# Nanobody variants against the Elf-5 PNT domain

The target is the PNT domain of bovine ETS-related transcription factor Elf-5: YPAFEHQTACDSYWTSVHPEYWTKRHVWEWLQFCCDQYKLDANCISFCHFNISGLQLCGMTQEEFMEAAGVCGEYLYFILQSIRSQG

The starting nanobody, numbered sequentially like the target: DVQLVESGGGLVQPGGSLRLSCAASGFISSIIAMGWFRQAPGKEREFIGGITIGSGGTYYAVSVKGRFTISRDNSKNTLYLQMNSLRPEDTAVYYCAALALARGDPFGLFQYWGQGTLVTVSS

A model of the two together, with the target as the first chain:
């Protein structure tokens, strides 16, 4: 698997960690993945607003995502809710 | 893999309504969310809304909230977009998208796209 090396035991990649437990590093990795994979314009994202933990991220509203990332924030919010809805 | 096919696009007058469909096939058990995007000529592709499969929660971009409704037929694996009060600025190619679990990743998602269906809102 191309991503296998990203899933080492003691420093797990964000895809193996529940969003509420994401570190700031995981949040950053997730944002970068979203930009690369979903073709989001990184220029519309205020990275200083996303220097936060997963717990803080999961507490953000759709409006707060829009403030931090403009129209990209609406899709980022949806992606996060999609991940979280898996339980 | 997952295949998505949109249908229902066409020409409609301002103020009119149109319903788009998106049929999903292939490895659909991996799909956890579906949504709609649109792209007008010369503009960036815009997320307009989506639905989470498990919870059924719906989410809308501010630009379409109150005018567009997203629903899904669980039995047919079909996503719908009901568009009401259409305006010329809604003219675009509309794309269905699905978010599916990446193998081996409990929270990693891969995105699939349909080929798009054209909606033209004009007198």

All structures and binding effects described here are computed predictions, not measurements.

1. Problem: What do I32S, S55D and F107Y do to the starting nanobody? Its I32 touches target S82 and Q86, its S55 grazes target S85, and its F107 lies against target I83 and the T15–P19 loop. Solution: The design is computed to be favorable and becomes the template. Y107 keeps phenylalanine's contacts, including a backbone hydrogen bond to target T15, while D55 stays peripheral. S32 hydrogen-bonds to target Q86, a polar pairing that may help, though no mutation can be credited alone.

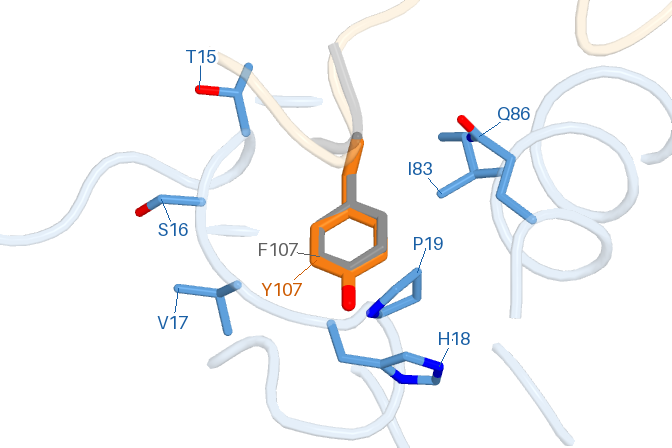
F107Y beside target T15–P19, I83 and Q86, with the old side chain gray, the new one orange and target residues blue. Here and below, any dashes link polar atoms that lie close in one sampled model; the discussion ignores those that don't recur across predictions.

2. Problem: How do Y59K, D105H and Q111W fare? In the template, Y59 rests on target Y77, F78 and Q81, while D105 and Q111 hydrogen-bond to target T15 and Y75, respectively. Solution: This combination is computed to be strongly unfavorable. H105 keeps its bond, but K59 loses target Q81, and W111 gives up its bond while lying against target Y38 and F78. Lysine probably covers this aromatic patch less well than a ring does.

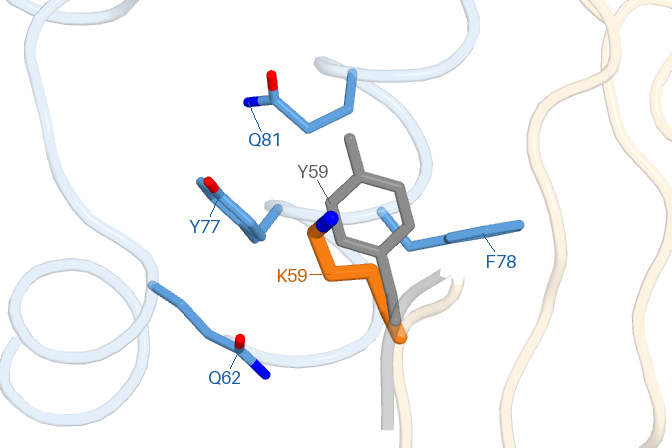
Y59K with target Q62, Y77, F78 and Q81.

3. Problem: What happens with A33V, M34I and F110I? Binder A33 sits against target F78, which binder M34 only brushes, and binder F110 touches target F33. Solution: The computed effect is strongly unfavorable. No reliable bound arrangement emerges, so contacts cannot explain it. One possibility is that branched valine crowds a space suited to alanine.

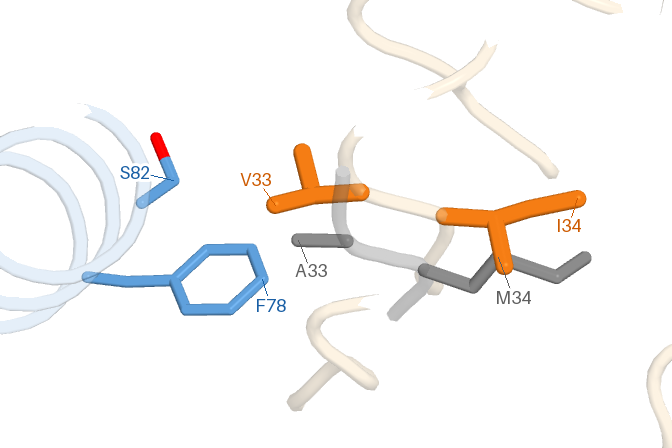
A33V and M34I with target F78 and S82.

4. Problem: What follows from L99F, F110V and Q111Y in CDR3? The template's L99 contacts target Y38, F78 and I79, its F110 meets target F33, and its Q111 bonds to target Y75. Solution: The design is computed to be unfavorable. F99 shifts to target Y75 and F78, V110 has no lasting contact, and Y111 bonds to the backbone of target Q37 instead. The larger rings may fit poorly among the target's helices.

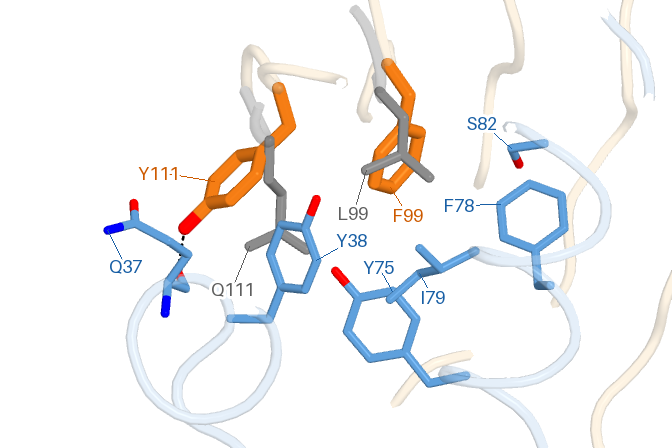
L99F and Q111Y with target Q37, Y38, Y75, F78, I79 and S82.

5. Problem: How does the template respond to L99I, D105H and F110L? Its L99 lies against target Y38, F78 and I79, its D105 against target T15, and its F110 against target F33. Solution: These mutations are computed to be unfavorable together. H105 and L110 reach target F4, but I99 loses target Y38 and I79, suggesting that shape matters as well as hydrophobicity. Binder E44 also approaches target D41, where like charges may repel.

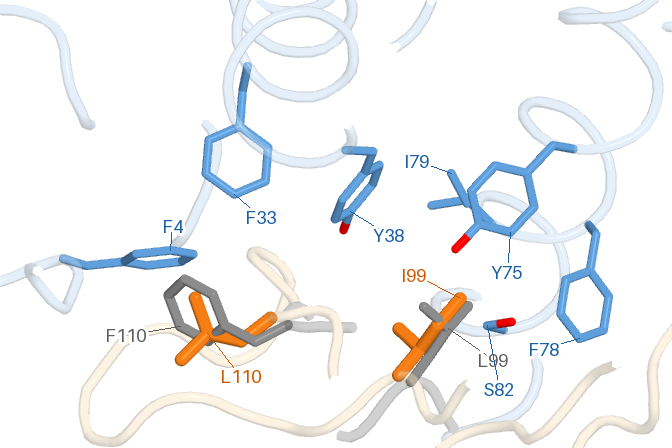
L99I and F110L with target F4, F33, Y38, Y75, F78, I79 and S82.

6. Problem: What about T52N, Y107F and Q111D? Binder T52 touches target Q81, S82 and S85, binder Y107 lines the target's T15–P19 loop, and binder Q111 bonds to target Y75. Solution: The computed result is unfavorable. F107 keeps the loop contacts, and N52 adds hydrogen bonds to target S82 and the Q81 backbone. D111, however, bonds to target Q37 in place of Y75, perhaps because aspartate is too short to reach the tyrosine.

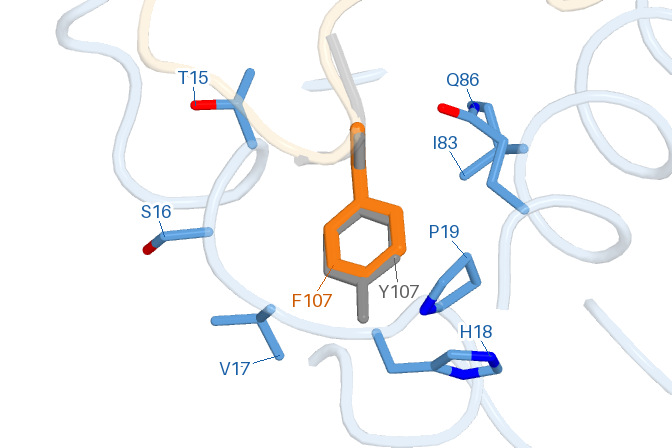
Y107F with target T15–P19, I83 and Q86.

7. Problem: Where do A33M, I51D and Q111W lead? The template's A33 contacts target F78, its I51 skims the same ring, and its Q111 meets target Y38 and Y75. Solution: The design is computed to be strongly unfavorable, with no dependable model of the complex. Added bulk at binder positions 33 and 111 could be responsible, as could a charge at 51, which usually faces the nanobody's core.

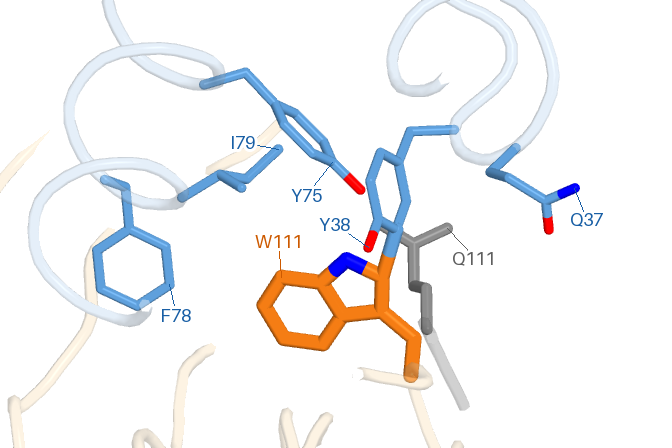
Q111W with target Q37, Y38, Y75, F78 and I79.

8. Problem: What is the effect of adding positive charges through T52K and Q111R? Binder T52 sits beside target Q81, S82 and S85, and binder Q111 hydrogen-bonds to target Y75. Solution: The pair is computed to be strongly unfavorable. The nanobody cannot be placed with confidence, so any reason is tentative, but both side chains may be too long for their sites.

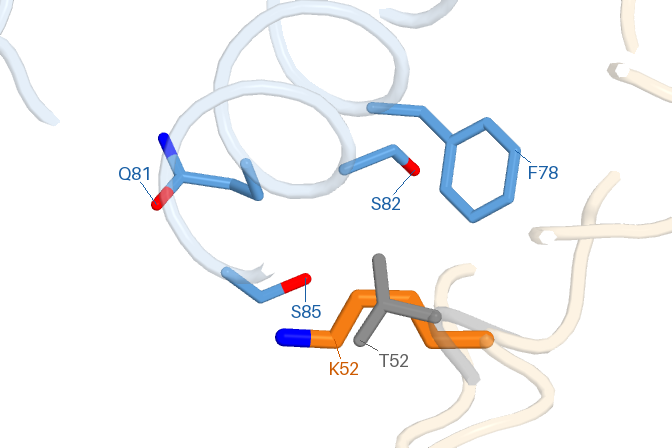
T52K with target F78, Q81, S82 and S85.

9. Problem: How do P106I, Y107L and Q111A compare with the template? Its P106 touches target S16, its Y107 spans target T15–P19 and I83, and its Q111 meets target Y38 and Y75. Solution: The computed change is strongly unfavorable. I106 moves to target C10 and Y13, L107 contacts only target Y13, and A111 hardly reaches the target. Losing both a rigid proline and an aromatic ring probably unseats CDR3.

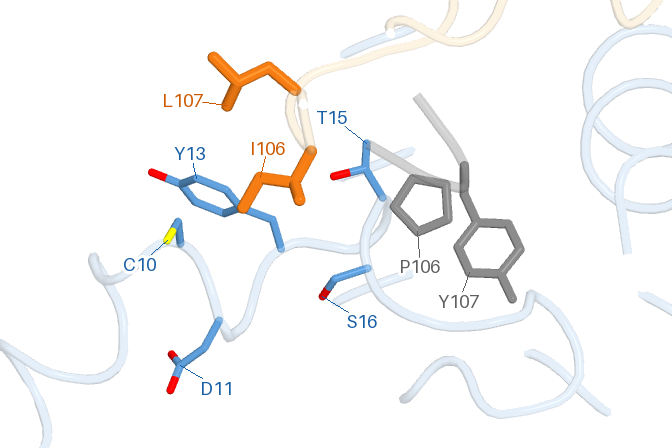
Y107L and P106I, with the old binder overlaid on the new pose, beside target C10, D11, Y13, T15 and S16.

10. Problem: What do L101R and G104E change? Binder L101 leans on target Q86, while binder G104 has no consistent partner. Solution: This design is computed to be favorable and becomes the template. R101 still lies against target Q86 and now hydrogen-bonds to it, while binder A33 gains target S82. Arginine plausibly suits that polar neighbor better than leucine. E104 makes no steady contact, though an indirect contribution remains possible.

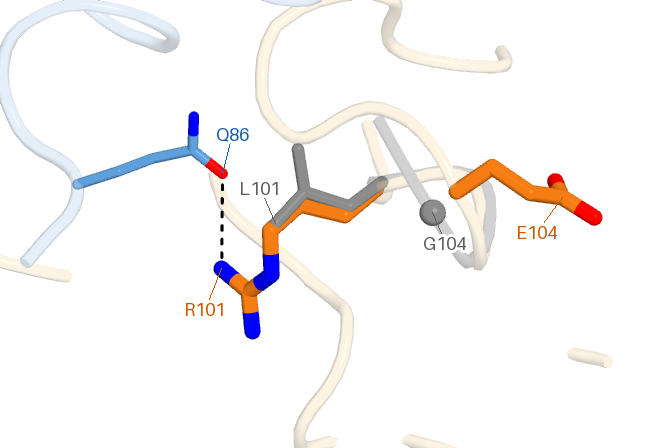
L101R and G104E with target Q86.

11. Problem: What comes of S32I and Q111F? The template's S32 and Q111 hydrogen-bond to target Q86 and Y75, respectively. Solution: Together they are computed to be unfavorable. Both bonds disappear, although I32 touches target S82 and Q86, and F111 spreads across target F33, Q37, Y75 and I79. Binder E44 again nears target D41. Broader packing at position 111 apparently does not make up for these changes.

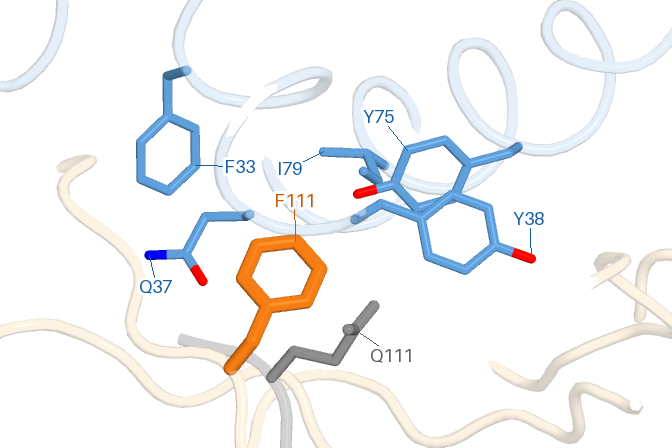
Q111F with target F33, Q37, Y38, Y75 and I79.

12. Problem: How do D55G, R101L and G108P play out? Binder D55 grazes target S85, binder R101 bonds to target Q86, and binder G108 brushes target W14 and T15. Solution: The set is computed to be unfavorable. P108 settles against target W14 and T15, but L101 loses the hydrogen bond and G55 has no stable contact. Proline may constrain the loop awkwardly, though the contacts single out no cause.

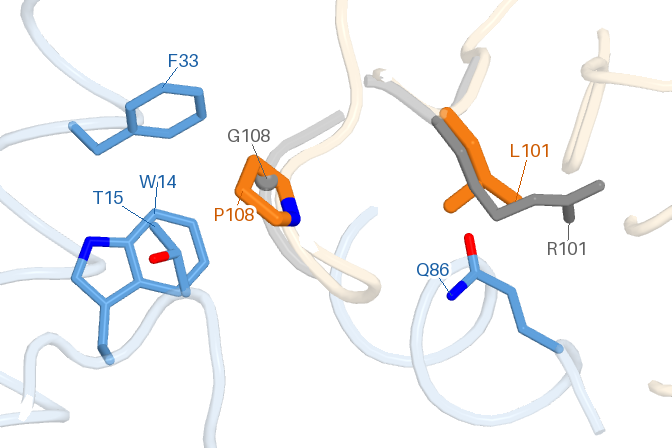
G108P and R101L with target W14, T15, F33 and Q86.

13. Problem: What happens when CDR2 takes I51V, T52S and Y59R? Its I51 skims target F78, its T52 meets target Q81, S82 and S85, and its Y59 covers target Y77, F78 and Q81. Solution: The outcome is computed to be strongly unfavorable. V51 and S52 make only glancing contact, R59 loses target Y77, and binder Y60 loses its backbone bond to target Q62. Threonine's methyl group and tyrosine's ring likely help seat CDR2 on the helix.

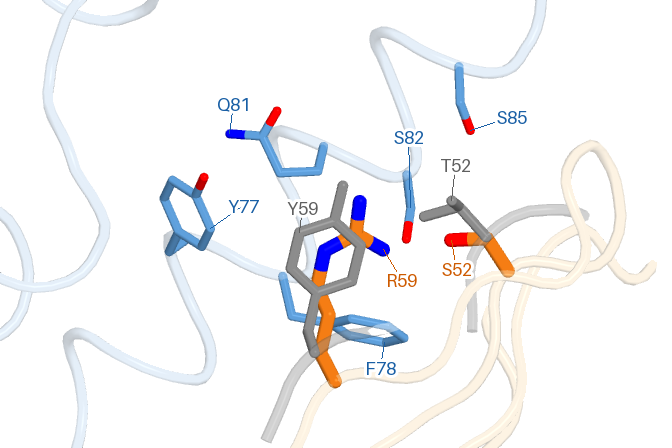
Y59R and T52S with target Y77, F78, Q81, S82 and S85.

14. Problem: What do the larger side chains of S32L, M34F and L99W do? Binder S32 bonds to target Q86, binder M34 grazes target F78, and binder L99 contacts target Y38, F78 and I79. Solution: Their computed effect is unfavorable. W99 adds target Y75 and F34 stays marginal, while L32 loses the bond. Binder A33 and T52 lose target S82 and S85, respectively, suggesting that the extra bulk displaces neighboring residues.

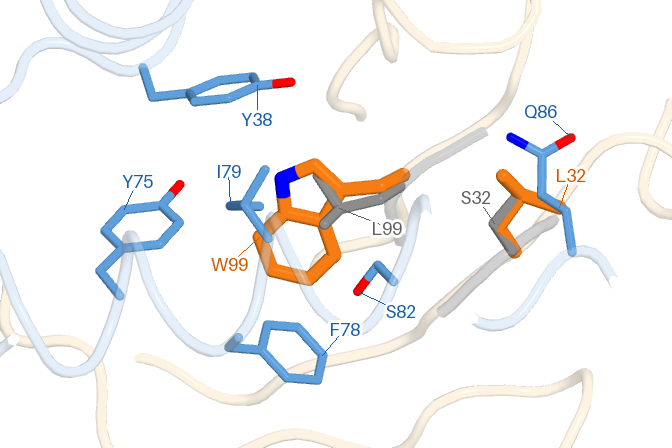
L99W and S32L with target Y38, Y75, F78, I79, S82 and Q86.

15. Problem: How do R101T and P106D fare? Both template residues hydrogen-bond to target Q86, the proline through its backbone. Solution: The pair is computed to be roughly neutral, and the template stays. T101 and D106 make only faint contact, and binder D105 releases target T15, while binder F110 gains target Q37. The lost bonds therefore seem dispensable, at least in this combination.

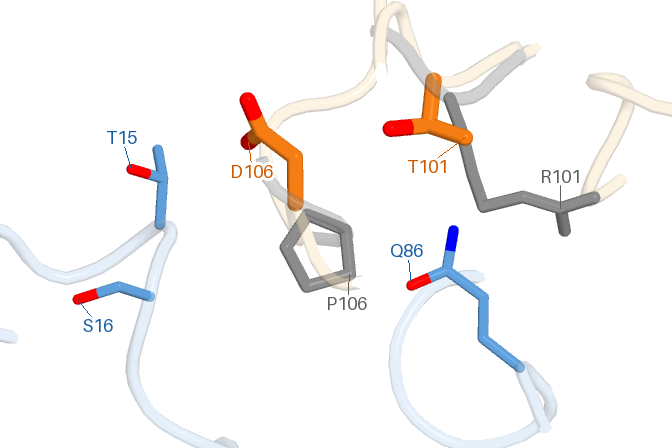
P106D and R101T with target T15, S16 and Q86.

16. Problem: What results from S32I, D105S and G108A? Binder S32 and D105 bond to target Q86 and T15, respectively, and binder G108 skims target W14 and T15. Solution: Predicted binding is essentially unchanged, so the template is kept. I32 rests on target S82 and Q86, S105 scarcely reaches target T15, and A108 contacts target T15 and F33. New packing may offset the lost bonds. Tolerance of S32I here also points to Q111F as the likelier liability in design 11.

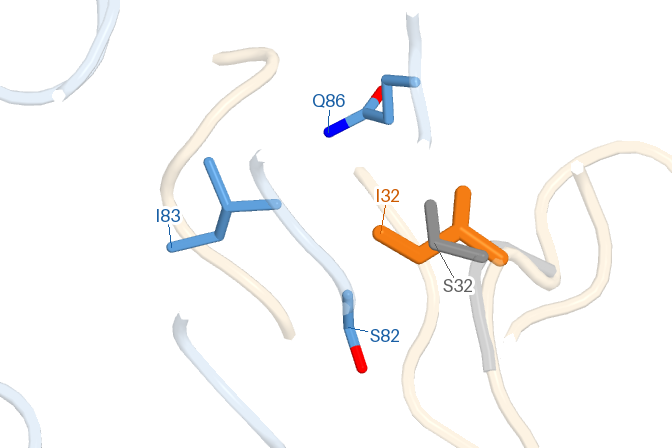
S32I with target S82, I83 and Q86.

17. Problem: What about I51K, T52Y and D105S? The template's I51 brushes target F78, its T52 touches target Q81, S82 and S85, and its D105 bonds to target T15. Solution: This design is computed to be strongly unfavorable and yields no trustworthy binding geometry. Since design 16 tolerates D105S, suspicion falls on a possibly buried charge at binder position 51 or a bulky ring at 52.

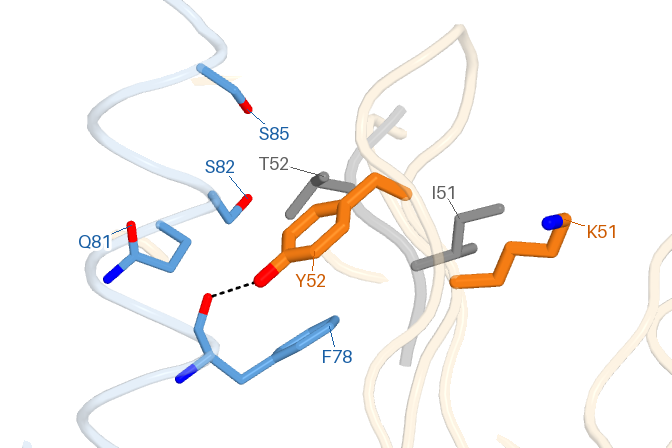
T52Y and I51K with target F78, Q81, S82 and S85.

18. Problem: How do D105R, G108A and Q111E affect the template? Its D105 bonds to target T15, its G108 grazes target W14 and T15, and its Q111 touches target Y38 and bonds to target Y75. Solution: The design is computed to be slightly favorable and becomes the template. R105 touches target T15 without the bond, and A108 nestles against target W14, T15 and F33. E111, similar in length to glutamine, keeps both its partners, while binder F110 gains target F33 and Q37. The added packing may explain the small gain.

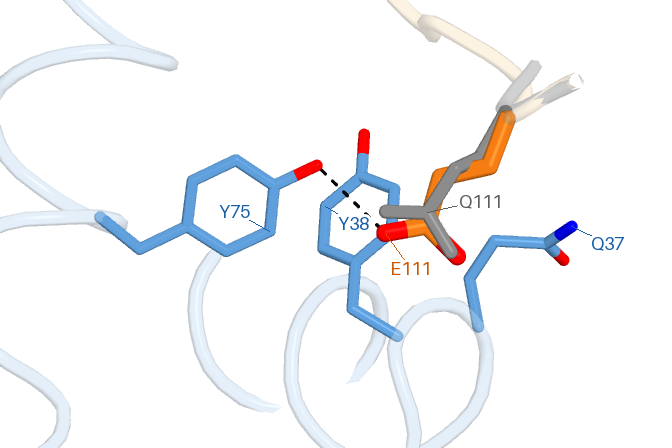
Q111E with target Q37, Y38 and Y75.

Design 18 is the best overall, carrying I32S, S55D, L101R, G104E, D105R, F107Y, G108A and Q111E. It is computed to be far more favorable than the start, with a confidently predicted interface.

Its sequence: DVQLVESGGGLVQPGGSLRLSCAASGFISSISAMGWFRQAPGKEREFIGGITIGDGGTYYAVSVKGRFTISRDNSKNTLYLQMNSLRPEDTAVYYCAALARARERPYALFEYWGQGTLVTVSS

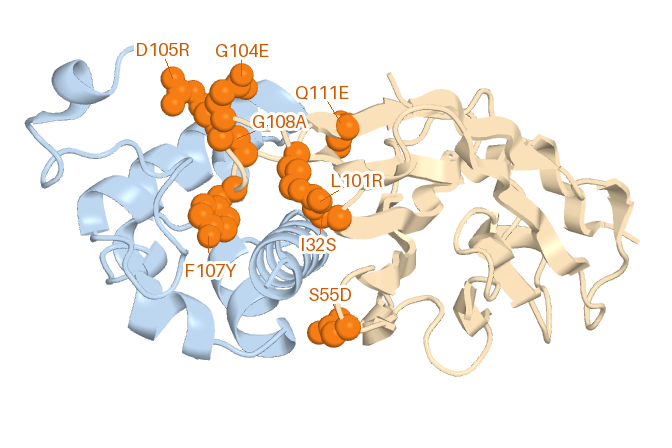
The final complex, with the target pale blue, the binder pale orange and side chains that differ from the start as orange spheres.

What does this target want from a binder? Because mutations come in groups, the preferences at individual positions are inferences. The predictions favor close coverage of the target's helical surface from E74 to Q86. On the binder, that means a small alanine at 33, threonine at 52, tyrosine at 59 and leucine at 99. Framework F37 and F47, never varied here, add aromatic contact with target Y75.

In CDR3, the predictions favor an aromatic ring at 107 along the target's T15–P19 loop, a small residue at 108, phenylalanine at 110, and glutamine or glutamate at 111 to hydrogen-bond with target Y75. Binder S32 and R101 are suitable polar partners for target Q86, although these positions, like binder 105 and 106, tolerate some alternatives.

Designs are predicted to bind less well when they enlarge binder position 33, put a charge at 51, replace T52 or L99, remove the ring at 59 or 107, or give 111 a side chain that loses the hydrogen bond to target Y75.